# Mutating an antibody Fv against SH3 domain-binding glutamic acid-rich-like protein

The target was SH3 domain-binding glutamic acid-rich-like protein from Neognathae.

Target sequence: MVIRVFVASSSGSVAIKKRQQDVVRFLEANRIEFEEVDITMSEEKRQWMYKNIPEDRQPAQGNPLPPQIFSDDRYCGDYDGFFESKESNTVFSFLGLKPTLTSKESEP

Starting Fv, numbered sequentially along each chain: VH: QVQLVQSGAEVKKPGASVKVSCKAFGYTFTSHDMHWVRQAPGQGLEWVGWIIPDIDITRYAQKFQGRVTMTRDTSISTAYMELSRLRSDDTAVYYCARTTDDDSEGLDSWGQGTMVTVSS VL: DIQMTQSPSSVSASVGDRVTIACQASQYISNYLNWYQQRPGKAPQLLIYKASTLQSGVPSRFSGSGSGTDFTLTINSLQPEDFATYYCQQEYGLTLTFGGGTKLEIK

In silico complex, binder last:
């Protein structure tokens, strides 16, 4: 199982850069293994990201914004979903990871 | 030198659409985000939206959602803004503007502006 | 959207005066605030970014300060070429917003 964080390294948007960093820093701080997938140099990876976001979870406006988070091929969510999972201490469930030893949280 | 050259002035009737072009010179077009900002006569600046030309990702101000489309053609280093279902209060100068090199969305290079007049 | 409120809406001052323009955000935006100068009939020009960093080529009589929600642009020793309208703009959110502008008239 590999967590993939889709990012756009060439964006000048401060907000996008901060969101990508918030995700990456959180995963690093919690020693969660992950891979960054940079869509700026690969139309194939960008198209894969768009195709594998469920239609009922597509954004209401514009194209899906990075970061986008997957567990293997399963869509976990976007930054808003990640932020909410972090605030409610459900980040492991959001990522599809095993509960911690101190948690009896059931798989979603 | 960085230069953004926009298409010429447009006169439109209510309900029509307008498409403004912005051709970039003097830098790698896909290395900077492009913004569109408008200014009605005698009024302040109003942000319309941005595009990331490299990956074709856009974001629009809420009041324009559903009426504006931003596109680009990277082969000719050109950004476009199309605004549909025009109203008289869409009369404004429309600017394209590029972000800085310095990890900021500060808009350090601006086009000359395109006057769009919407009148019945 | 993050609302940006500028004050005053206009100001008259003399050459050599010190002028201060305020900008207030409707929510916390850290230092993600830019200032622009727009002379009549011209496109805006970036003056200051990240609240206090002068854009290359901007005279040192311009300075920016503030963080959080309250920001200030200061022009020390006003010059005739400073006659213009000044705008703040936030870049904290996914959408950008400008303040309403402050028109500086030189007596």
């Amino acid at each position: 199982m590999v967590i993939r964080v889709f990012v756009a390294s060439s964006s000048g948007s401060v907000a996008i850069k901060k969101r990508q960093q918030d995700v990456v820093r959180f995963l690093e701080a919690n020693r969660i293994e992950f891979e960054e997938v940079d869509i700026t140099m690969s139309e194939e990876k960008r198209q894969w990201m768009y195709k594998n976001i469920p239609e009922d979870r597509q954004p209401a406006q514009g194209n899906p914004l990075p970061p986008q988070i997957f567990s293997d091929d399963r869509y976990c969510g976007d930054y808003d979903g990640f932020f909410e999972s972090k605030e409610s201490n459900t980040v492991f469930s959001f990522l599809g990871l095993k509960p911690t030893l101190t948690s009896k949280e059931s798989e979603p | 030198q960085v230069q953004l050259v926009q298409s010429g002035a447009e006169v439109k009737k209510p309900g029509a659409s307008v498409k403004v072009s912005c051709k970039a010179f003097g830098y790698t077009f896909t290395s900077h985000d492009m913004h569109w900002v408008r200014q009605a006569p005698g009024q302040g600046l109003e942000w319309v939206g941005w595009i990331i030309p490299d990956i074709d990702i856009t974001r629009y101000a809420q009041k324009f959602q559903g009426r504006v489309t931003m596109t680009r053609d990277t082969s000719i280093s050109t950004a476009y803004m199309e605004l549909s279902r025009l109203r008289s209060d869409d009369t404004a100068v429309y600017y394209c503007a590029r972000t800085t090199d310095d990890d900021s969305e500060g808009l350090d290079s601006w086009g000359q502006g395109t006057m769009v007049t919407v009148s019945s | 959207d993050i609302q940006m409120t500028q004050s005053p809406s206009s100001v008259s001052a003399s050459v050599g005066d010190r002028v201060t323009i305020a900008c207030q955000a409707s929510q916390y935006i850290s230092n993600y605030l830019n200032w622009y100068q727009q002379r009549p009939g011209k496109a805006p020009q970036l003056l200051i970014y990240k609240a206090s960093t002068l854009q290359s080529g901007v005279p040192s009589r311009f300075s920016g300060s503030g963080s959080g929600t309250d920001f200030t642009l200061t022009i020390n020793s006003l010059q005739p070429e400073d006659f213009a309208t000044y705008y703040c703009q936030q870049e904290y959110g996914l959408t950008l917003t400008f303040g309403g502008g402050t028109k500086l008239e030189i007596k």

Every structure and binding outcome described here was computed, not measured.

## Heavy R59P

The first design put R59P into heavy CDR-H2, and the mutation was predicted to be strongly deleterious. The arginine had rested against target L65, whereas the proline variant could not be placed reliably on the target. Proline restricts the backbone and lacks an amide hydrogen, so it may have distorted this stretch of the binder.

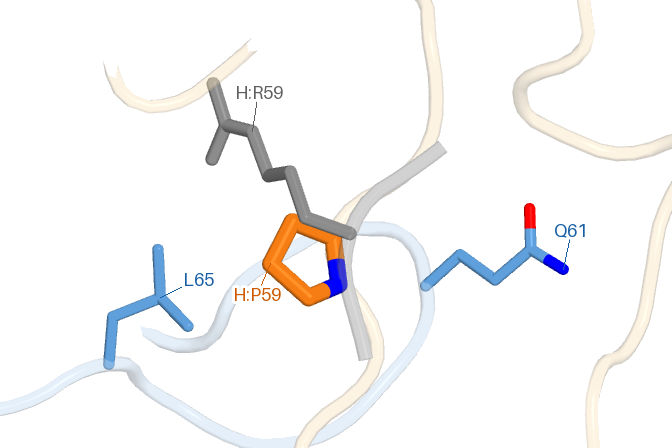
Heavy R59P near target Q61 and L65, with the old side chain in gray, the new one in orange and target residues in blue. Here and below, any dashes link polar atoms that lie close in one sampled model; the text goes by what most predictions agree on, which may be fewer bonds.

## Heavy T58W

One position earlier, heavy T58W was predicted to be neutral. Threonine had only grazed target G62 and L65. Tryptophan settled against target Q61 and G62, but heavy R59 lost its contact with target L65. The gain and loss may have cancelled, and the starting Fv remained the incumbent, the best design so far.

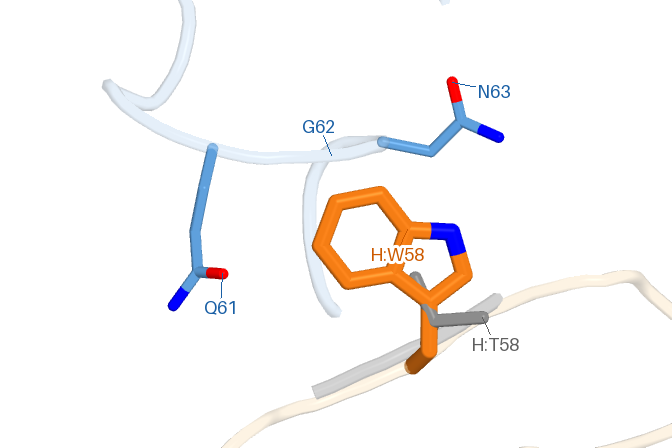
Heavy T58W beside target Q61, G62 and N63.

## Heavy W50L

Predicted affinity fell with heavy W50L in CDR-H2. The tryptophan had lain against target I16, and the leucine variant gave no dependable binding geometry. Leucine is also hydrophobic, which suggests that the size or flat face of the indole mattered.

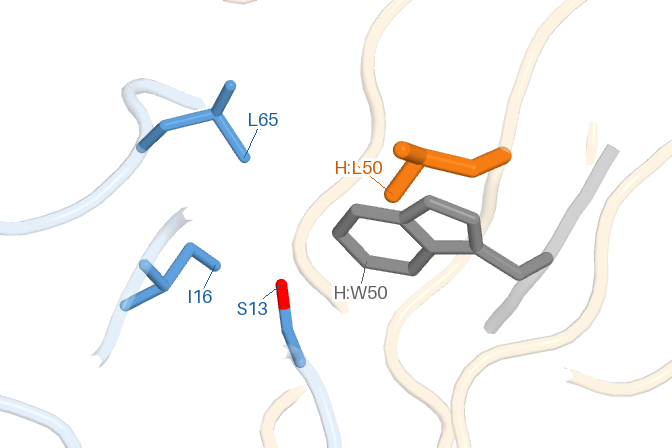
Heavy W50L with target S13, I16 and L65.

## Light Y92D

Light Y92D, in CDR-L3, was predicted to boost binding. Tyrosine had made only glancing contact with target A15 and K18, while aspartate formed a salt bridge with that lysine. Light E91 lost its contact with target V14, but the new charge pair apparently outweighed this. The design became the incumbent.

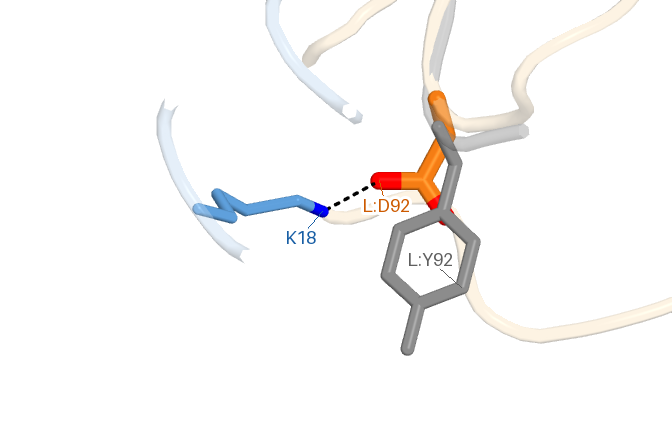
Light Y92D next to target K18.

## Heavy D56Y, heavy E105N and light D92H

Combining heavy D56Y, heavy E105N and light D92H was predicted to diminish binding. Heavy Y56 only brushed target N63, where aspartate had made a backbone hydrogen bond. Heavy N105 stayed against target S13 but lacked the glutamate's hydrogen bond to its backbone. Light H92 traded the salt bridge to target K18 for a faint contact with A15, and heavy R59 came away from target L65. The lost polar interactions offered a plausible explanation, though no single mutation could be blamed.

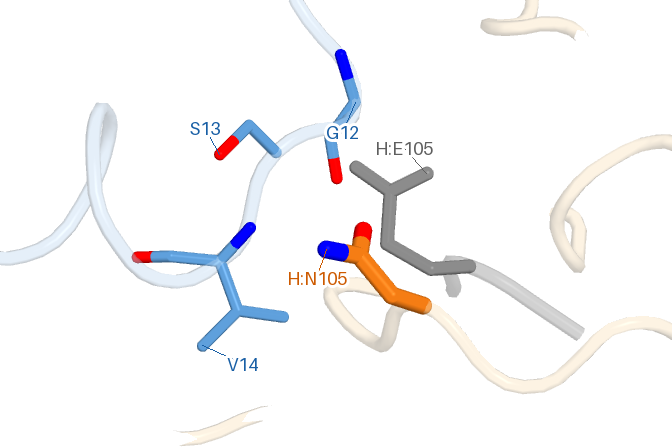
Heavy E105N with target G12, S13 and V14.

## Heavy D56R

The calculation strongly disfavored heavy D56R in CDR-H2. The backbone hydrogen bond to target N63 survived, although one between heavy V68 and target Q61 disappeared. Swapping a small acid for a long, positive side chain may have been costly near target R46.

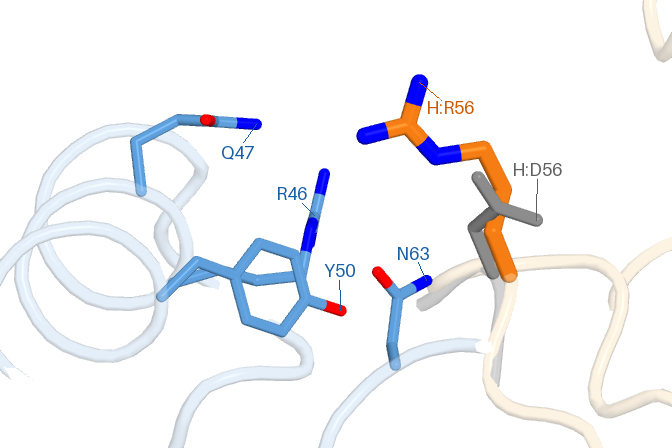
Heavy D56R among target R46, Q47, Y50 and N63.

## Heavy D103W

In CDR-H3, heavy D103W was predicted to be deleterious. Aspartate had formed a salt bridge with target K17, while tryptophan merely skimmed target K17 and Q21. The added bulk seemed a poor substitute for a complementary charge.

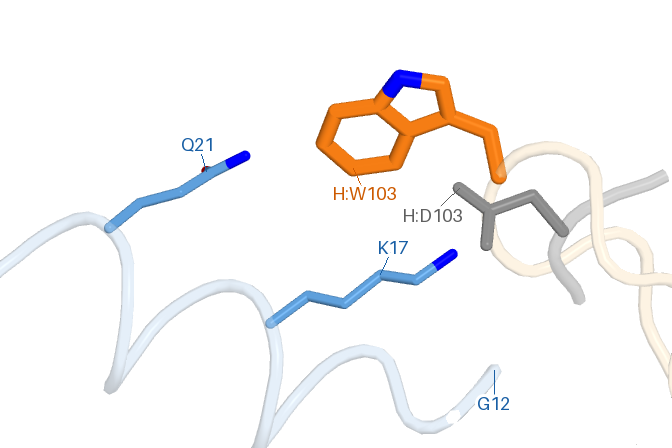
Heavy D103W near target G12, K17 and Q21.

## Light L94D

With light L94D in CDR-L3, predicted affinity fell sharply. Leucine had nestled against target A15, R19 and L65, and the aspartate variant yielded no trustworthy model of the complex. An acid might look like a partner for R19, but arginine also has a hydrocarbon stem, and this patch probably acted as a nonpolar surface.

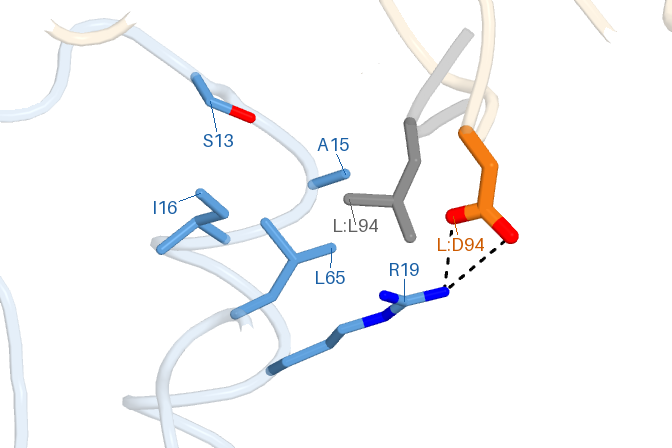
Light L94D with target S13, A15, I16, R19 and L65.

## Heavy D56Q

Heavy D56Q was disfavored by the calculation. Glutamine kept the backbone hydrogen bond to target N63, and light E91 regained contact with target V14, so the contacts did not explain the decline. An electrostatic preference would fit both single mutations here, since removing the negative charge hurt and reversing it hurt more.

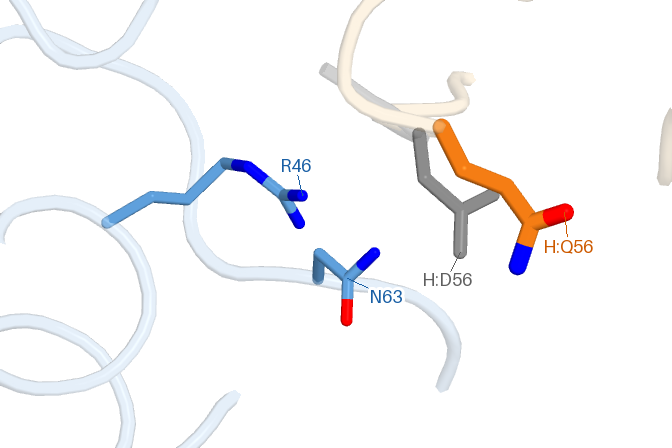
Heavy D56Q beside target R46 and N63.

## Heavy D33S

Predicted affinity was essentially unchanged by heavy D33S in CDR-H1. Aspartate had hydrogen-bonded to the backbone of target G12 and S13, whereas serine sat loosely by target S11, G12 and S13. Heavy E105 also lost its hydrogen bond to target S13. Those bonds may only just have repaid the cost of stripping water from the acids. The incumbent kept D33.

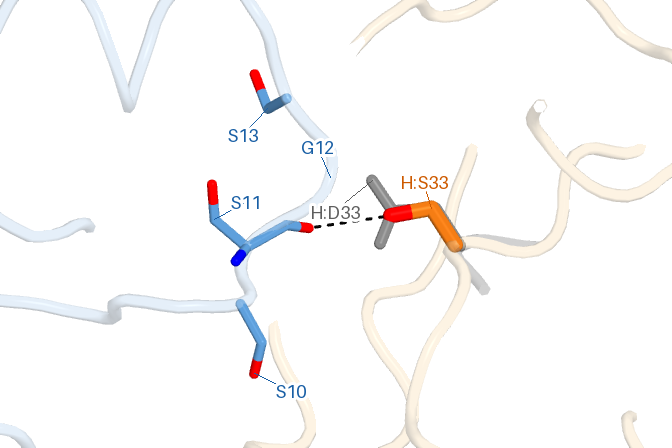
Heavy D33S along target S10, S11, G12 and S13.

## Heavy I55L, light N31D and light Q55H

Together, heavy I55L, light N31D and light Q55H were predicted to be beneficial. Like isoleucine, heavy L55 lay against target I39 and R46 and made a backbone hydrogen bond to target Y50. Neither light position contacted the target consistently, before or after.

Elsewhere, light E91 recovered its contact with target V14, while heavy R59, V68 and E105 lost interactions with target L65, Q61 and S13, respectively. These shifts did not explain the gain, and no mutation could be credited alone. All three joined light D92 in the new incumbent.

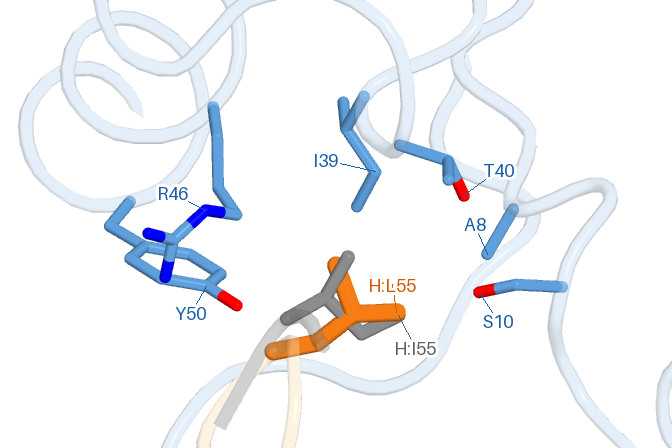
Heavy I55L near target I39, T40, R46 and Y50.

## Heavy E105L

Heavy E105L in CDR-H3 came out neutral in the calculation. Glutamate had rested on target G12 and S13, while leucine just reached target V14. The salt bridge from heavy D103 to target K17 also vanished, as did the contact between light Y32 and target K18. Why these losses carried no clear penalty was not apparent, and the mutation was not kept.

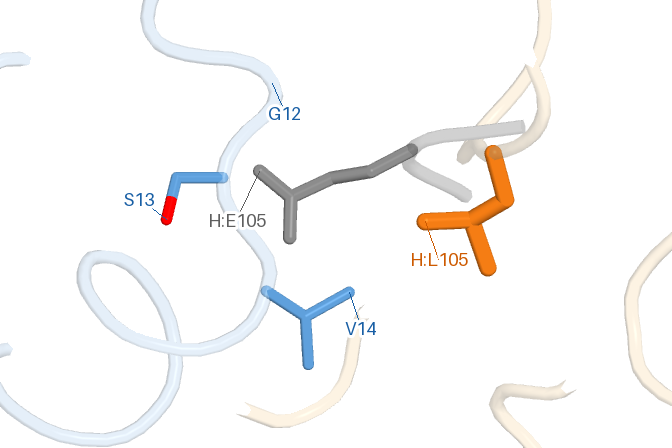
Heavy E105L beside target G12, S13 and V14.

## Heavy L55I, heavy D103T and light Y32L

A design with heavy L55I, heavy D103T and light Y32L was predicted to diminish binding greatly. Heavy T103 replaced the salt bridge to target K17 with marginal contacts to V14 and K17. In CDR-L1, light L32 retained target V14 but lost K18. Heavy I55 added contact with target T40 and a backbone hydrogen bond to R46, and heavy R59 returned to target L65. Loosening the hold on both lysines was a plausible cause, though the effects were not separated.

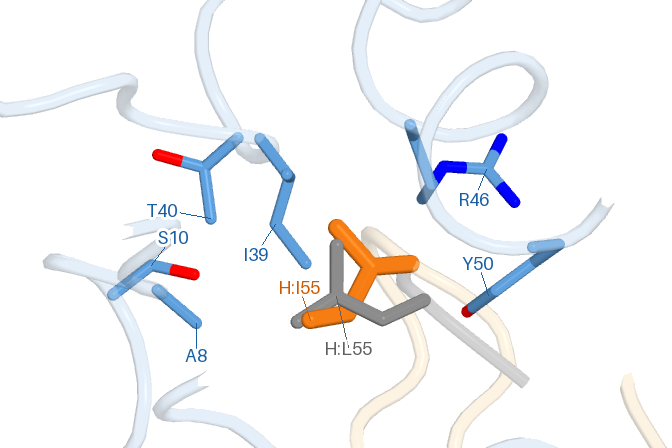
Heavy L55I with target I39, T40, R46 and Y50.

## Heavy L55I, heavy D56N and light Y32F

Predicted affinity fell steeply when heavy L55I was combined with heavy D56N and light Y32F. Heavy I55 exchanged target I39 for T40, heavy N56 preserved the backbone hydrogen bond to target N63, and light F32 held target V14 but not K18. Heavy I52 lost target S11, although heavy R59 regained target L65 and heavy E105 its hydrogen bond to target S13. The missing negative charge, the missing tyrosine hydroxyl and the altered branching could each have contributed.

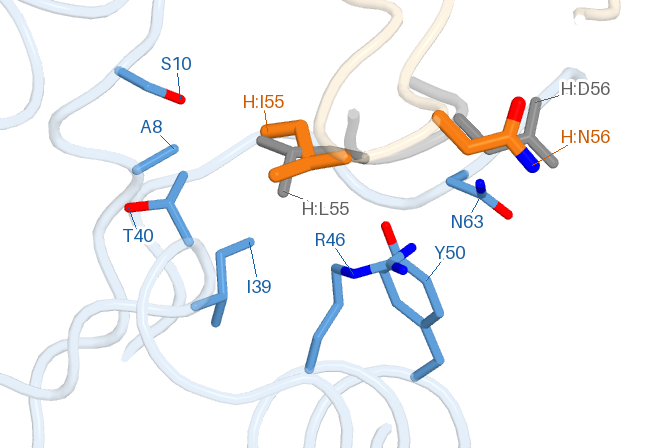
Heavy L55I and D56N near target I39, T40, R46, Y50 and N63.

## Heavy T58I

The calculation favored heavy T58I. In the incumbent, threonine had no persistent target contact, whereas isoleucine leaned on target Q61. Heavy Y60 gained a hydrogen bond to that glutamine, and the bond between heavy D56 and target N63 now ran from backbone to backbone.

Tryptophan had also reached Q61 without benefit, albeit in an earlier background, so touching it was apparently not enough. The compact isoleucine may have helped its neighbors settle against the target loop. This design became the incumbent.

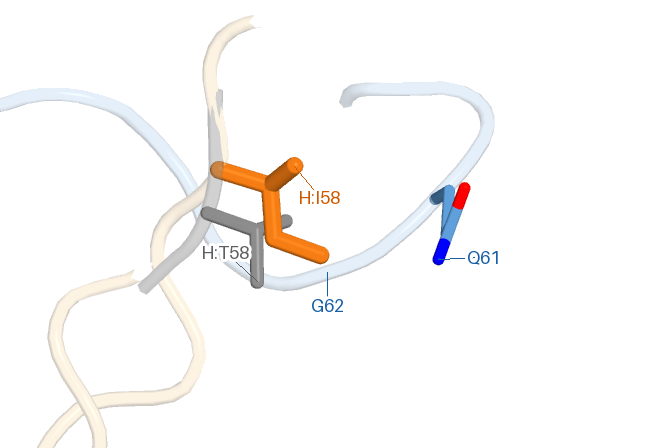
Heavy T58I next to target Q61 and G62.

## Heavy L55I, heavy G106A and light G93S

The combination of heavy L55I, heavy G106A and light G93S was predicted to be deleterious. Heavy I55 moved from target I39 to T40 and added a backbone hydrogen bond to target Y50. Heavy A106, like the glycine, made no lasting target contact, and light position 93 still only grazed target A15. Heavy W50 gained contact with target S13, while heavy D33 lost its hydrogen bond to target G12. Altered packing or reduced loop flexibility might have been responsible, and the incumbent stood.

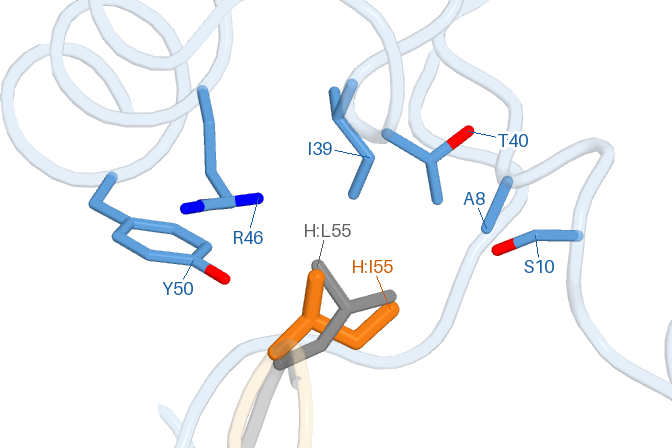
Heavy L55I among target I39, T40, R46 and Y50.

## What the predictions favored

The best design carried heavy I55L and T58I with light N31D, Q55H and Y92D. It was predicted to bind far better than the starting Fv, and its interface was modelled with confidence.

Final sequence: VH: QVQLVQSGAEVKKPGASVKVSCKAFGYTFTSHDMHWVRQAPGQGLEWVGWIIPDLDIIRYAQKFQGRVTMTRDTSISTAYMELSRLRSDDTAVYYCARTTDDDSEGLDSWGQGTMVTVSS VL: DIQMTQSPSSVSASVGDRVTIACQASQYISDYLNWYQQRPGKAPQLLIYKASTLHSGVPSRFSGSGSGTDFTLTINSLQPEDFATYYCQQEDGLTLTFGGGTKLEIK

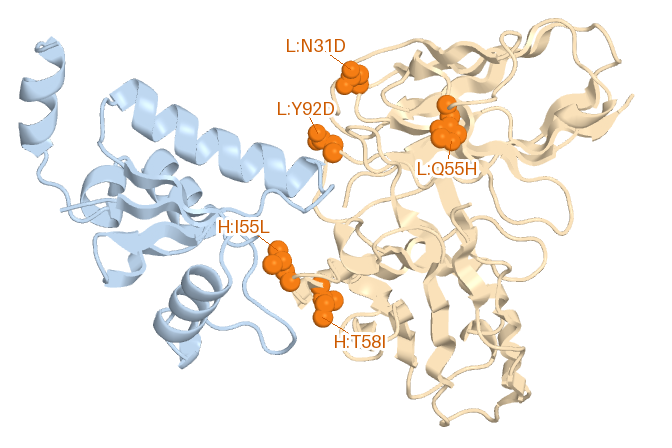
The whole final complex, with the target in pale blue, the binder in pale orange and side chains that differ from the start as orange spheres.

Along the target helix from V14 to R19, the predictions favored acids facing the lysines, with heavy D103 at target K17 and light D92 at target K18. Around them, they favored aromatic or nonpolar side chains: heavy W50 on target I16, light Y32 on target V14 and K18, and light L94 on target A15, R19 and L65. Heavy D33 and E105, near target G12 and S13, each tolerated a substitution.

Heavy CDR-H2 carried most of the remaining interface through aliphatic residues, with I52 on target S11, L55 on target I39 and R46, I57 on target N63, L65 and P66, and I58 on target Q61. Heavy D54 formed a salt bridge with target R46, and aspartate was preferred at heavy 56. Every return to isoleucine at heavy 55 fared worse, but always alongside other mutations, so the preference for leucine remained tentative, as did that for tyrosine at light 32.

The predictions argued against proline at heavy 59, shrinking heavy W50 to leucine, placing an acid at light 94, and giving up the aspartates at heavy 56, heavy 103 or light 92.